# Side-chain choices in a minibinder for Csm2

The target is the CRISPR system Cms protein Csm2 from Treponema.

Target sequence: MGDGRNGNQQYYGNRNGGGFQKNSFEDKSETPNPVKITSFYKADGKTVQEDLFDSVALNVAKSFKGKNIGVTSTQLRRIFDEVKRFEQILSLQENQWEKQLPYIKMIKSKVAYSVARAAKQKSEEKGVYKNLEAFISSGIDLIKTQEDYHIFVNLFEAAYGFYYELAPSNCR

Starting minibinder sequence: GLKELRQDLIDMYIDFSNQWHHAKWPLYAILETDEPGDKDDAAEAKRLRAKMRGLAAKMYTTQKKIDAVERLLQ

Predicted structure:
């Protein structure tokens, strides 16, 4: 596949299918599609989506891995620790939101840097790191208020928790 | 007043900490490379370490000033 995705081959697995194995390469990607967060809320703009910390977080976590490749636990922990650091600052100090928001947004460029370096080292892993970047960037882009940030932190924590079980053993 | 000074010092500490963590990010990316990087990576790592040491010293000094102000506010 010229787009960098590996194909999945559906072998003629049926007994009666009588289909033939495709002559083309098996170029289907093992890398899942990115999960971009478009809203933390239901249509009312106030109520958190019922499944945000459940099925949405699970799908986010699944996007960080393919069959034998995945975002390393080290990289995911580094990003999560930075996200938690800001949450701790905000919880212990009043009136810090406006001062910290630009630095919270800087997490996007930190992740972009990590993705670029990972892609230089092992191009087959680029897709899962781009998915991580898509999640972080889309989530941070939604943040307008301190409450939005807390919701994002909870979402990331839930995805991180799901990923603990999902990560390939060579990415731990 | 002392409460205002305390808050100014806390704001300074947070700013130095943000700068420290900003420098740490590319440093850890370099250190996690299986092969030590080329000459440019080694030089960059040294610059980042020196920057972090300077920021750590500023954080330490600022923390000591916060502690002193807090004792005066008791």
């Amino acid at each position: 596949m010229g787009d960098g995705r590996n194909g999945n081959q559906q072998y003629y697995g049926n007994r009666n299918g009588g289909g033939f194995q495709k002559n083309s390469f098996e170029d289907k990607s093992e890398t899942p599609n990115p999960v971009k967060i478009t809203s933390f809320y239901k249509a009312d703009g106030k109520t958190v989506q019922e499944d945000l910390f459940d099925s949405v977080a699970l799908n986010v976590a699944k996007s960080f891995k393919g069959k034998n490749i995945g975002v390393t636990s080290t990289q995911l922990r580094r990003i999560f620790d930075e996200v938690k650091r800001f949450e701790q600052i905000l919880s212990l100090q009043e009136n810090q939101w406006e001062k910290q928001l630009p630095y919270i947004k800087m997490i996007k460029s930190k992740v972009a840097y990590s993705v670029a370096r990972a892609a230089k080292q092992k191009s087959e892993e680029k897709g899962v790191y781009k998915n991580l970047e898509a999640f972080i960037s889309s989530g941070i882009d939604l943040i307008k208020t301190q409450e939005d940030y807390h919701i994002f932190v909870n979402l990331f924590e839930a995805a991180y928790g799901f990923y603990y079980e999902l990560a390939p053993s060579n990415c731990r | 007043g002392l409460k205002e000074l305390r808050q100014d010092l806390i704001d300074m500490y947070i700013d130095f900490s943000n700068q420290w963590h900003h420098a740490k990010w590319p440093l850890y990316a370099i250190l996690e490379t299986d092969e030590p990087g080329d000459k440019d990576d080694a030089a960059e790592a040294k610059r980042l370490r020196a920057k972090m040491r300077g920021l750590a010293a500023k954080m330490y000094t600022t923390q000591k000033k916060i502690d002193a102000v807090e004792r005066l506010l008791q």

All structures and changes in binding described here are computational predictions, not measurements.

## Design 1: I14L/D15E

The binder is modified through I14L/D15E, and its predicted affinity for the target rises. Both positions lie in the binder's first helix. L14 keeps the isoleucine's contact with target I89 and also reaches target Q96. D15 only grazed target Y103, whereas the longer E15 hydrogen-bonds to it. Nearby, binder D11 settles against target K99, while binder Q7 and I10 lose hold of target Q93.

Better reach may explain the gain, but neither mutation can take the credit alone. This variant becomes the template, the best design so far, on which new mutations are made and judged.

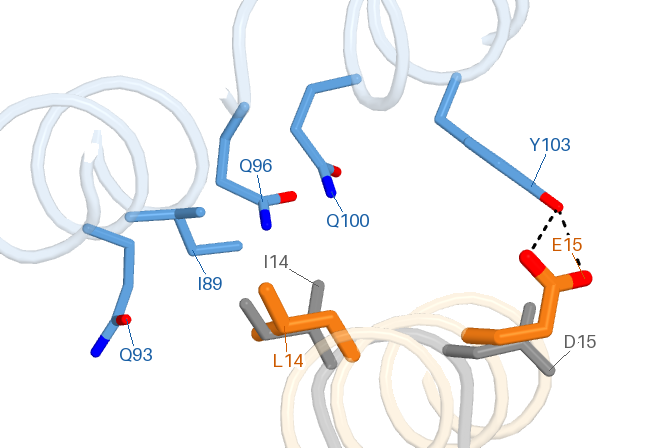
I14L/D15E, with old side chains in gray, new ones in orange, and target I89, Q93, Q96, Q100 and Y103 in blue. Dashes in these pictures mark polar contacts in a single prediction; the discussion ignores those that don't recur across predictions.

## Design 2: W25E

The W25E variant is predicted to engage the target far less strongly than the template does. Binder W25, further along the first helix, lies against target R78, I79, E82 and K110, and hydrogen-bonds to target S114 and the backbone of K110.

The variant cannot be placed reliably on the target, so its contacts are unknown. A small, charged glutamate presumably cannot replace the broad surface of the tryptophan ring. W25 stays.

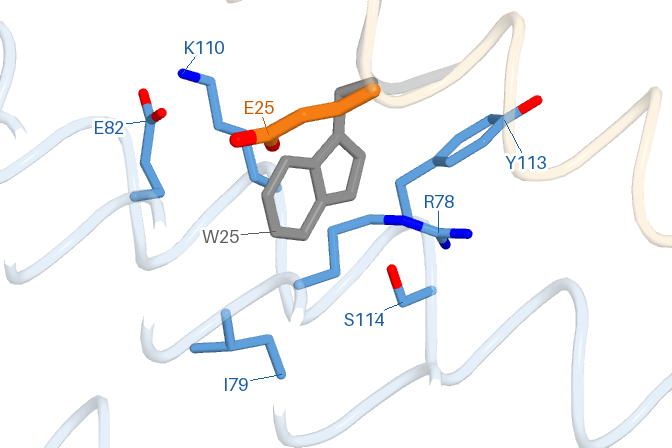
W25E laid onto the template's pose, among target R78, I79, E82, K110, Y113 and S114.

## Design 3: Y28E/E32A

With Y28E/E32A in place, the binder is expected to bind about as well as the template. Late in the first helix, Y28 only brushed target R78, while E28 rests against it and forms a salt bridge. Binder E32 had its own salt bridge to that arginine, which A32 gives up for a faint touch on target Q121.

The negative charge has effectively moved one helical turn, so gain and loss may cancel. Neither mutation is kept.

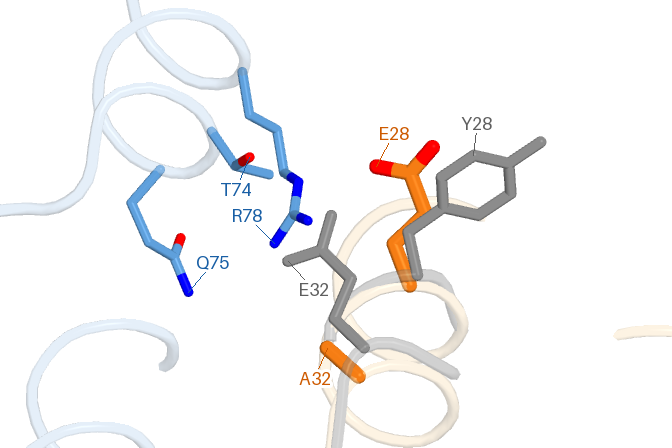
Y28E/E32A beside target T74, Q75 and R78.

## Design 4: Y28E/A29V

In the modelled complex, the Y28E/A29V variant binds more favorably than the template. Binder E28 again pairs with target R78, this time with E32 still present. Binder A29 touched target Y113, and the larger V29 spans both Y113 and R117. Binder W25 also picks up target V111.

Added charge pairing and fuller nonpolar packing could both help, though their shares are not separated. Both mutations enter the template.

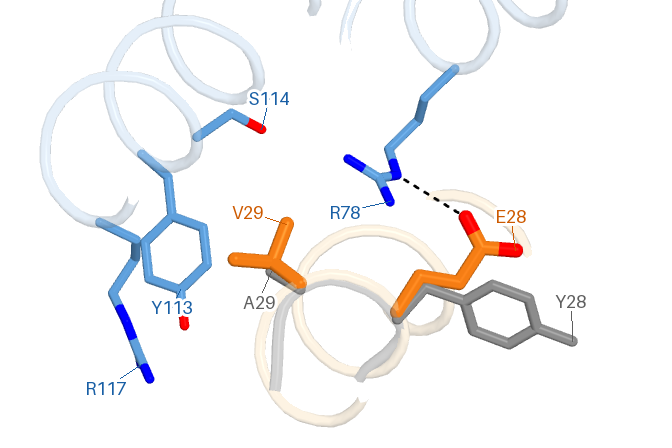
Y28E/A29V with target R78, Y113, S114 and R117.

## Design 5: S17N

The mutation is S17N, and predicted affinity holds about steady. Midway along the first helix, serine hardly reaches target R85, while asparagine hydrogen-bonds to it. Polar groups give up bonds to water when they pair, which may leave little net benefit. The template keeps S17.

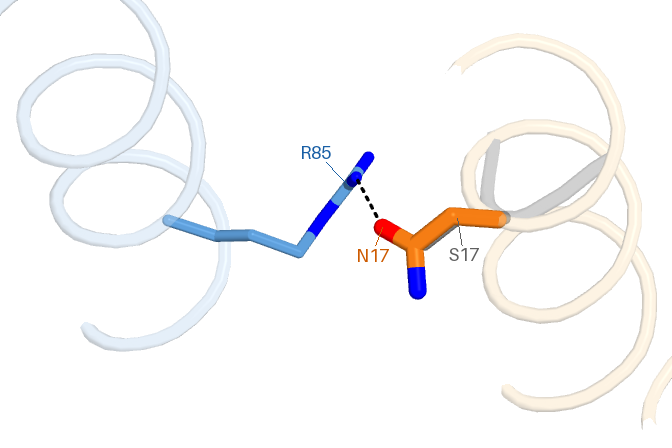
S17N next to target R85.

## Design 6: L14K

The L14K variant engages the target less strongly than the template in the prediction. Like leucine, lysine lies against target I89 and Q96, and it adds a hydrogen bond to Q93 in a target loop. Binder Q7 also bonds to Q93, and binder V29 meets target S114.

These added contacts do not explain the decline. One possibility is that holding a charge beside the nonpolar I89 costs more than the bonds return. L14 remains.

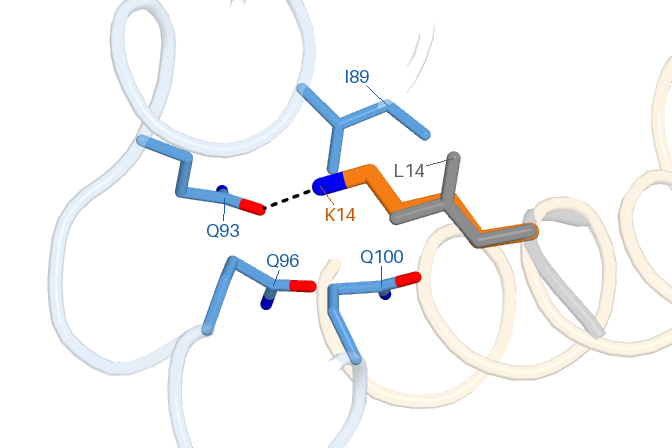
L14K among target I89, Q93, Q96 and Q100.

## Design 7: L14I

With L14I restoring the starting residue, computed binding is about the same as the template's. Isoleucine holds target I89 but loses Q96, and binder D11 no longer nestles against target K99. In exchange, binder Q7 bonds to target Q93 and binder V29 touches target S114.

Either nonpolar side chain seems to serve here, which cautions against crediting design 1 to leucine alone. The template is unchanged.

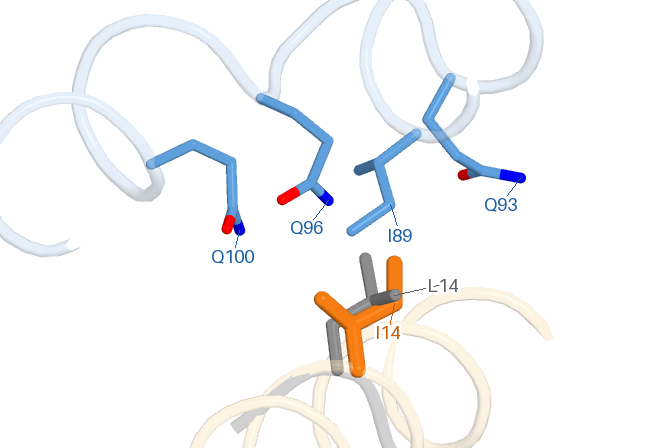
L14I with target I89, Q93, Q96 and Q100.

## Design 8: N18E

Modelled with the target, the N18E variant binds less favorably than the template. Binder N18, in the middle of the first helix, hydrogen-bonds to target R85 and Q100 and leans on Y103. Glutamate forms salt bridges with target R85 and K110 and touches F86 and Y103, but it loses the Q100 bond and sits close to the negative target E82. Binder H22 also slips off target K110.

Repulsion and the lost amide bonding plausibly outweigh the new salt bridges. N18 is retained.

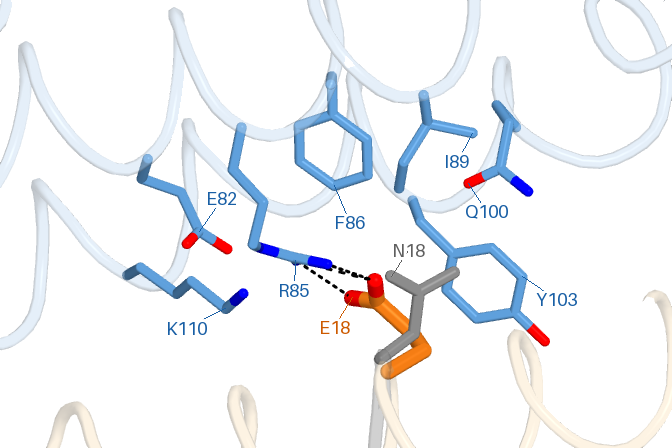
N18E surrounded by target E82, R85, F86, I89, Q100, Y103 and K110.

## Design 9: L14V

The binder is altered by L14V, and its predicted affinity falls. Valine still touches target I89 but misses Q96. Binder D11 loses its packing with target K99, as does binder H22 with target M106. New contacts from binder Q7, V29 and T33 to target Q93, S114 and R117, respectively, apparently do not compensate.

Isoleucine also missed Q96 without a penalty, so that loss alone is a poor explanation. Valine may simply be too small to fill the space. L14 stays.

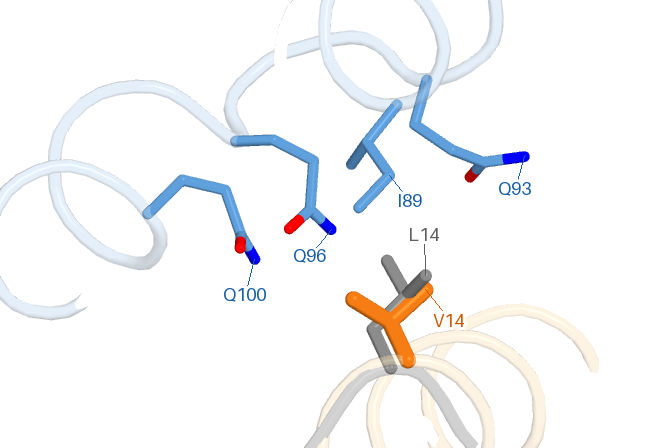
L14V near target I89, Q93, Q96 and Q100.

## Design 10: S17Q/H21Y

The S17Q/H21Y variant is predicted to engage the target about as strongly as the template. Both positions, a helical turn apart, face target R85. Q17 turns serine's marginal contact into a hydrogen bond, and Y21 lies against the arginine as histidine did. Exchanging rings seems to preserve the packing without improving it, and the pair is not carried forward.

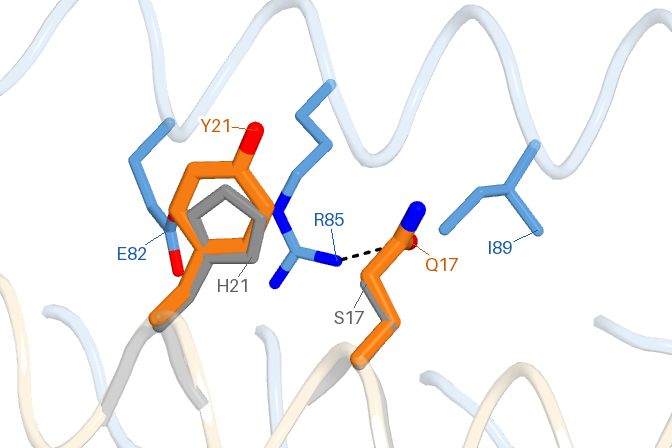
S17Q/H21Y beside target E82, R85 and I89.

## Design 11: E15M

With E15M in place, the binder is expected to bind much as the template does. Binder E15 both rests on target Y103 and hydrogen-bonds to it, whereas methionine only skims the ring. Those contacts therefore look dispensable, and the source of the gain in design 1 stays unresolved. The template keeps E15.

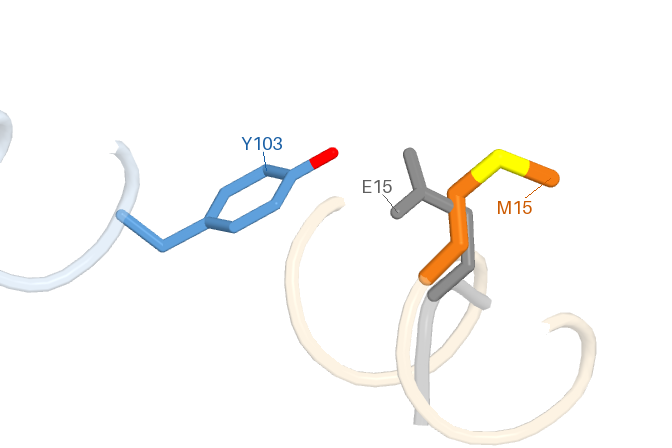
E15M next to target Y103.

## Design 12: S17Q

In the computed complex, the S17Q variant binds about as favorably as the template. Glutamine hydrogen-bonds to target R85, which serine scarcely reaches. Together with designs 5 and 10, this suggests that such a bond from binder position 17 is easy to make but worth little. S17 remains.

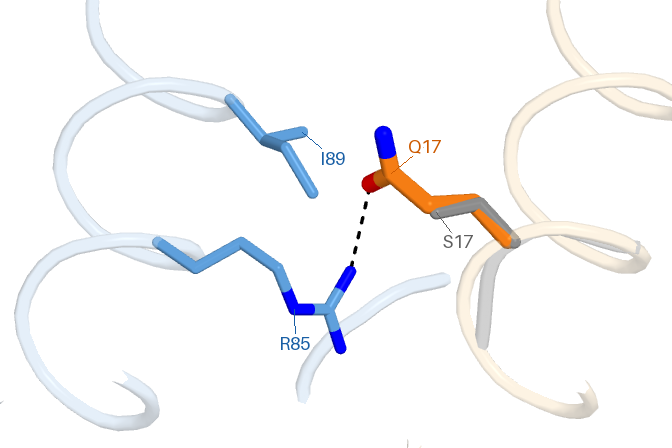
S17Q with target R85 and I89.

## Design 13: H22N

The change is H22N, and the binder's predicted affinity rises. One turn from binder W25, histidine sat against target M106 and K110. Asparagine preserves that packing and adds a hydrogen bond to K110.

The compact amide seems well placed to pair with the lysine. Unlike the new bonds at position 17, this one accompanies a gain, perhaps because it forms within an already packed patch. N22 joins the template.

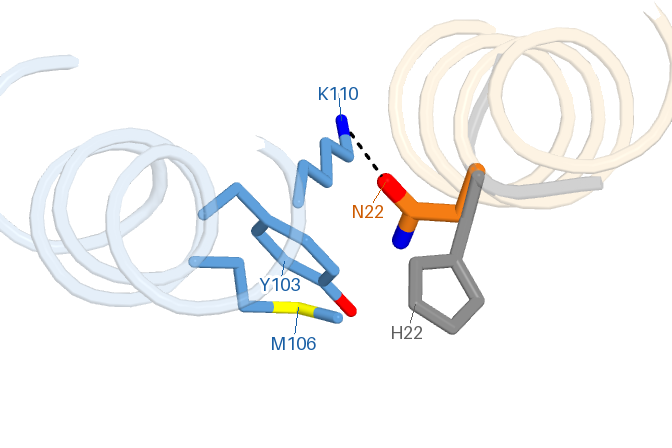
H22N beside target Y103, M106 and K110.

## Design 14: N22Y/E32D

The N22Y/E32D variant is modelled as engaging the target less strongly than the template. Binder Y22 still contacts target M106 and K110 but lacks the hydrogen bond. Binder D32, though shorter than glutamate, keeps the salt bridge to target R78.

Losing the K110 bond is a likely cause and would fit design 13, but a cost from the shorter acid cannot be excluded. Neither mutation is adopted.

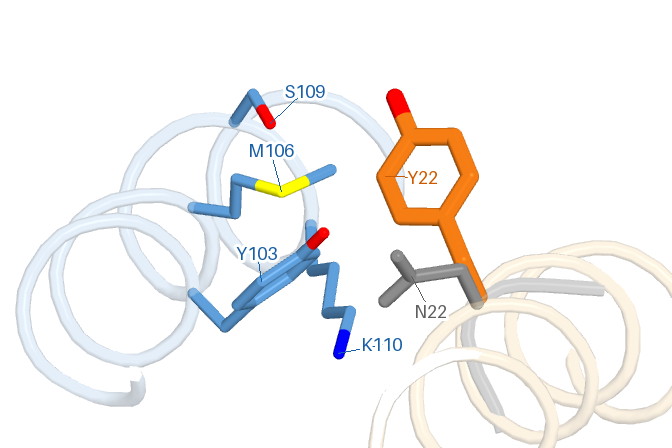
N22Y with target Y103, M106, S109 and K110.

## Design 15: N18V

With N18V in place, the binder is expected to bind less well than the template. Valine keeps the contact with target Y103, but its side chain cannot hydrogen-bond to target R85 or Q100. Binder D11 also loses its packing against target K99. Nonpolar contact alone appears insufficient at this partly polar site, and N18 stays.

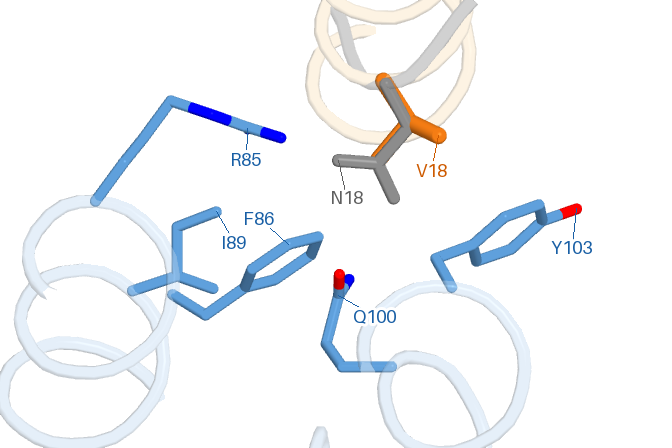
N18V among target R85, F86, I89, Q100 and Y103.

## Design 16: N18H

In the predicted complex, the N18H variant binds less favorably than the template. Histidine retains the hydrogen bonds to target R85 and Q100 and the contact with Y103, and even adds F86. Binder L14, however, loses target Q96.

The contacts do not clearly explain the result. Since glutamate and valine also fell short, the site may need asparagine's combination of small size and neutral hydrogen bonding. The template stands.

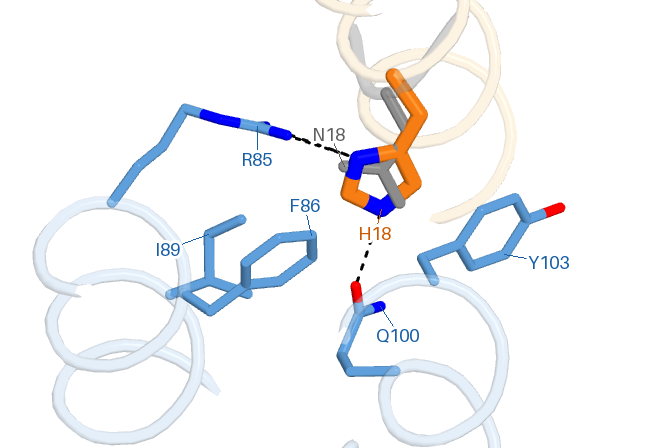
N18H with target R85, F86, I89, Q100 and Y103.

## What the predictions favor for Csm2

Design 13 is the best overall. It carries I14L/D15E/H22N/Y28E/A29V, has a confidently modelled interface, and is predicted to bind far better than the start.

Final sequence: GLKELRQDLIDMYLEFSNQWHNAKWPLEVILETDEPGDKDDAAEAKRLRAKMRGLAAKMYTTQKKIDAVERLLQ

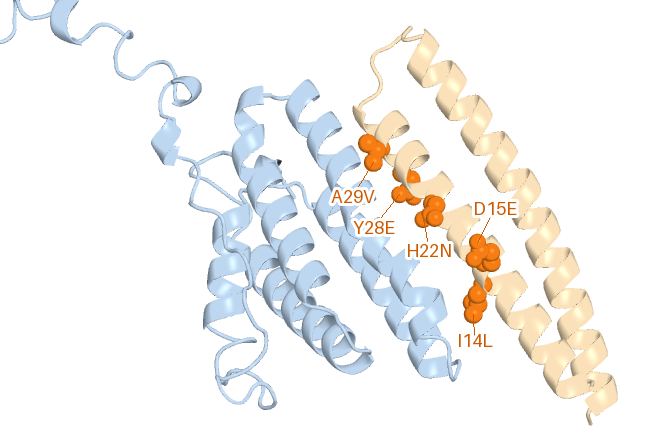
The final complex, with the target in pale blue, the binder in pale orange, and side chains that differ from the start as orange spheres.

The predictions favor an interface carried by the binder's first helix, with tryptophan at position 25 set among target R78, I79, E82 and K110. They prefer compact, neutral amides at 18, bonding to target R85 and Q100, and at 22, bonding to target K110. At 14, leucine or isoleucine suits target I89.

Glutamate at 28 and valine at 29 are favored as a pair, the acid joining binder E32 at target R78 and the valine covering target Y113 and R117. Binder D11 and, on the second helix, D41 form salt bridges with target K99 and R117, respectively, though neither was varied. Binder positions 15, 17 and 21 appear more tolerant.

The changes to avoid, by these predictions, are glutamate at 25 above all, then lysine or valine at 14, glutamate, valine or histidine at 18, and the N22Y/E32D combination. An extra hydrogen bond or salt bridge is no guarantee of better predicted binding unless the side chain's size and charge also suit its neighbors.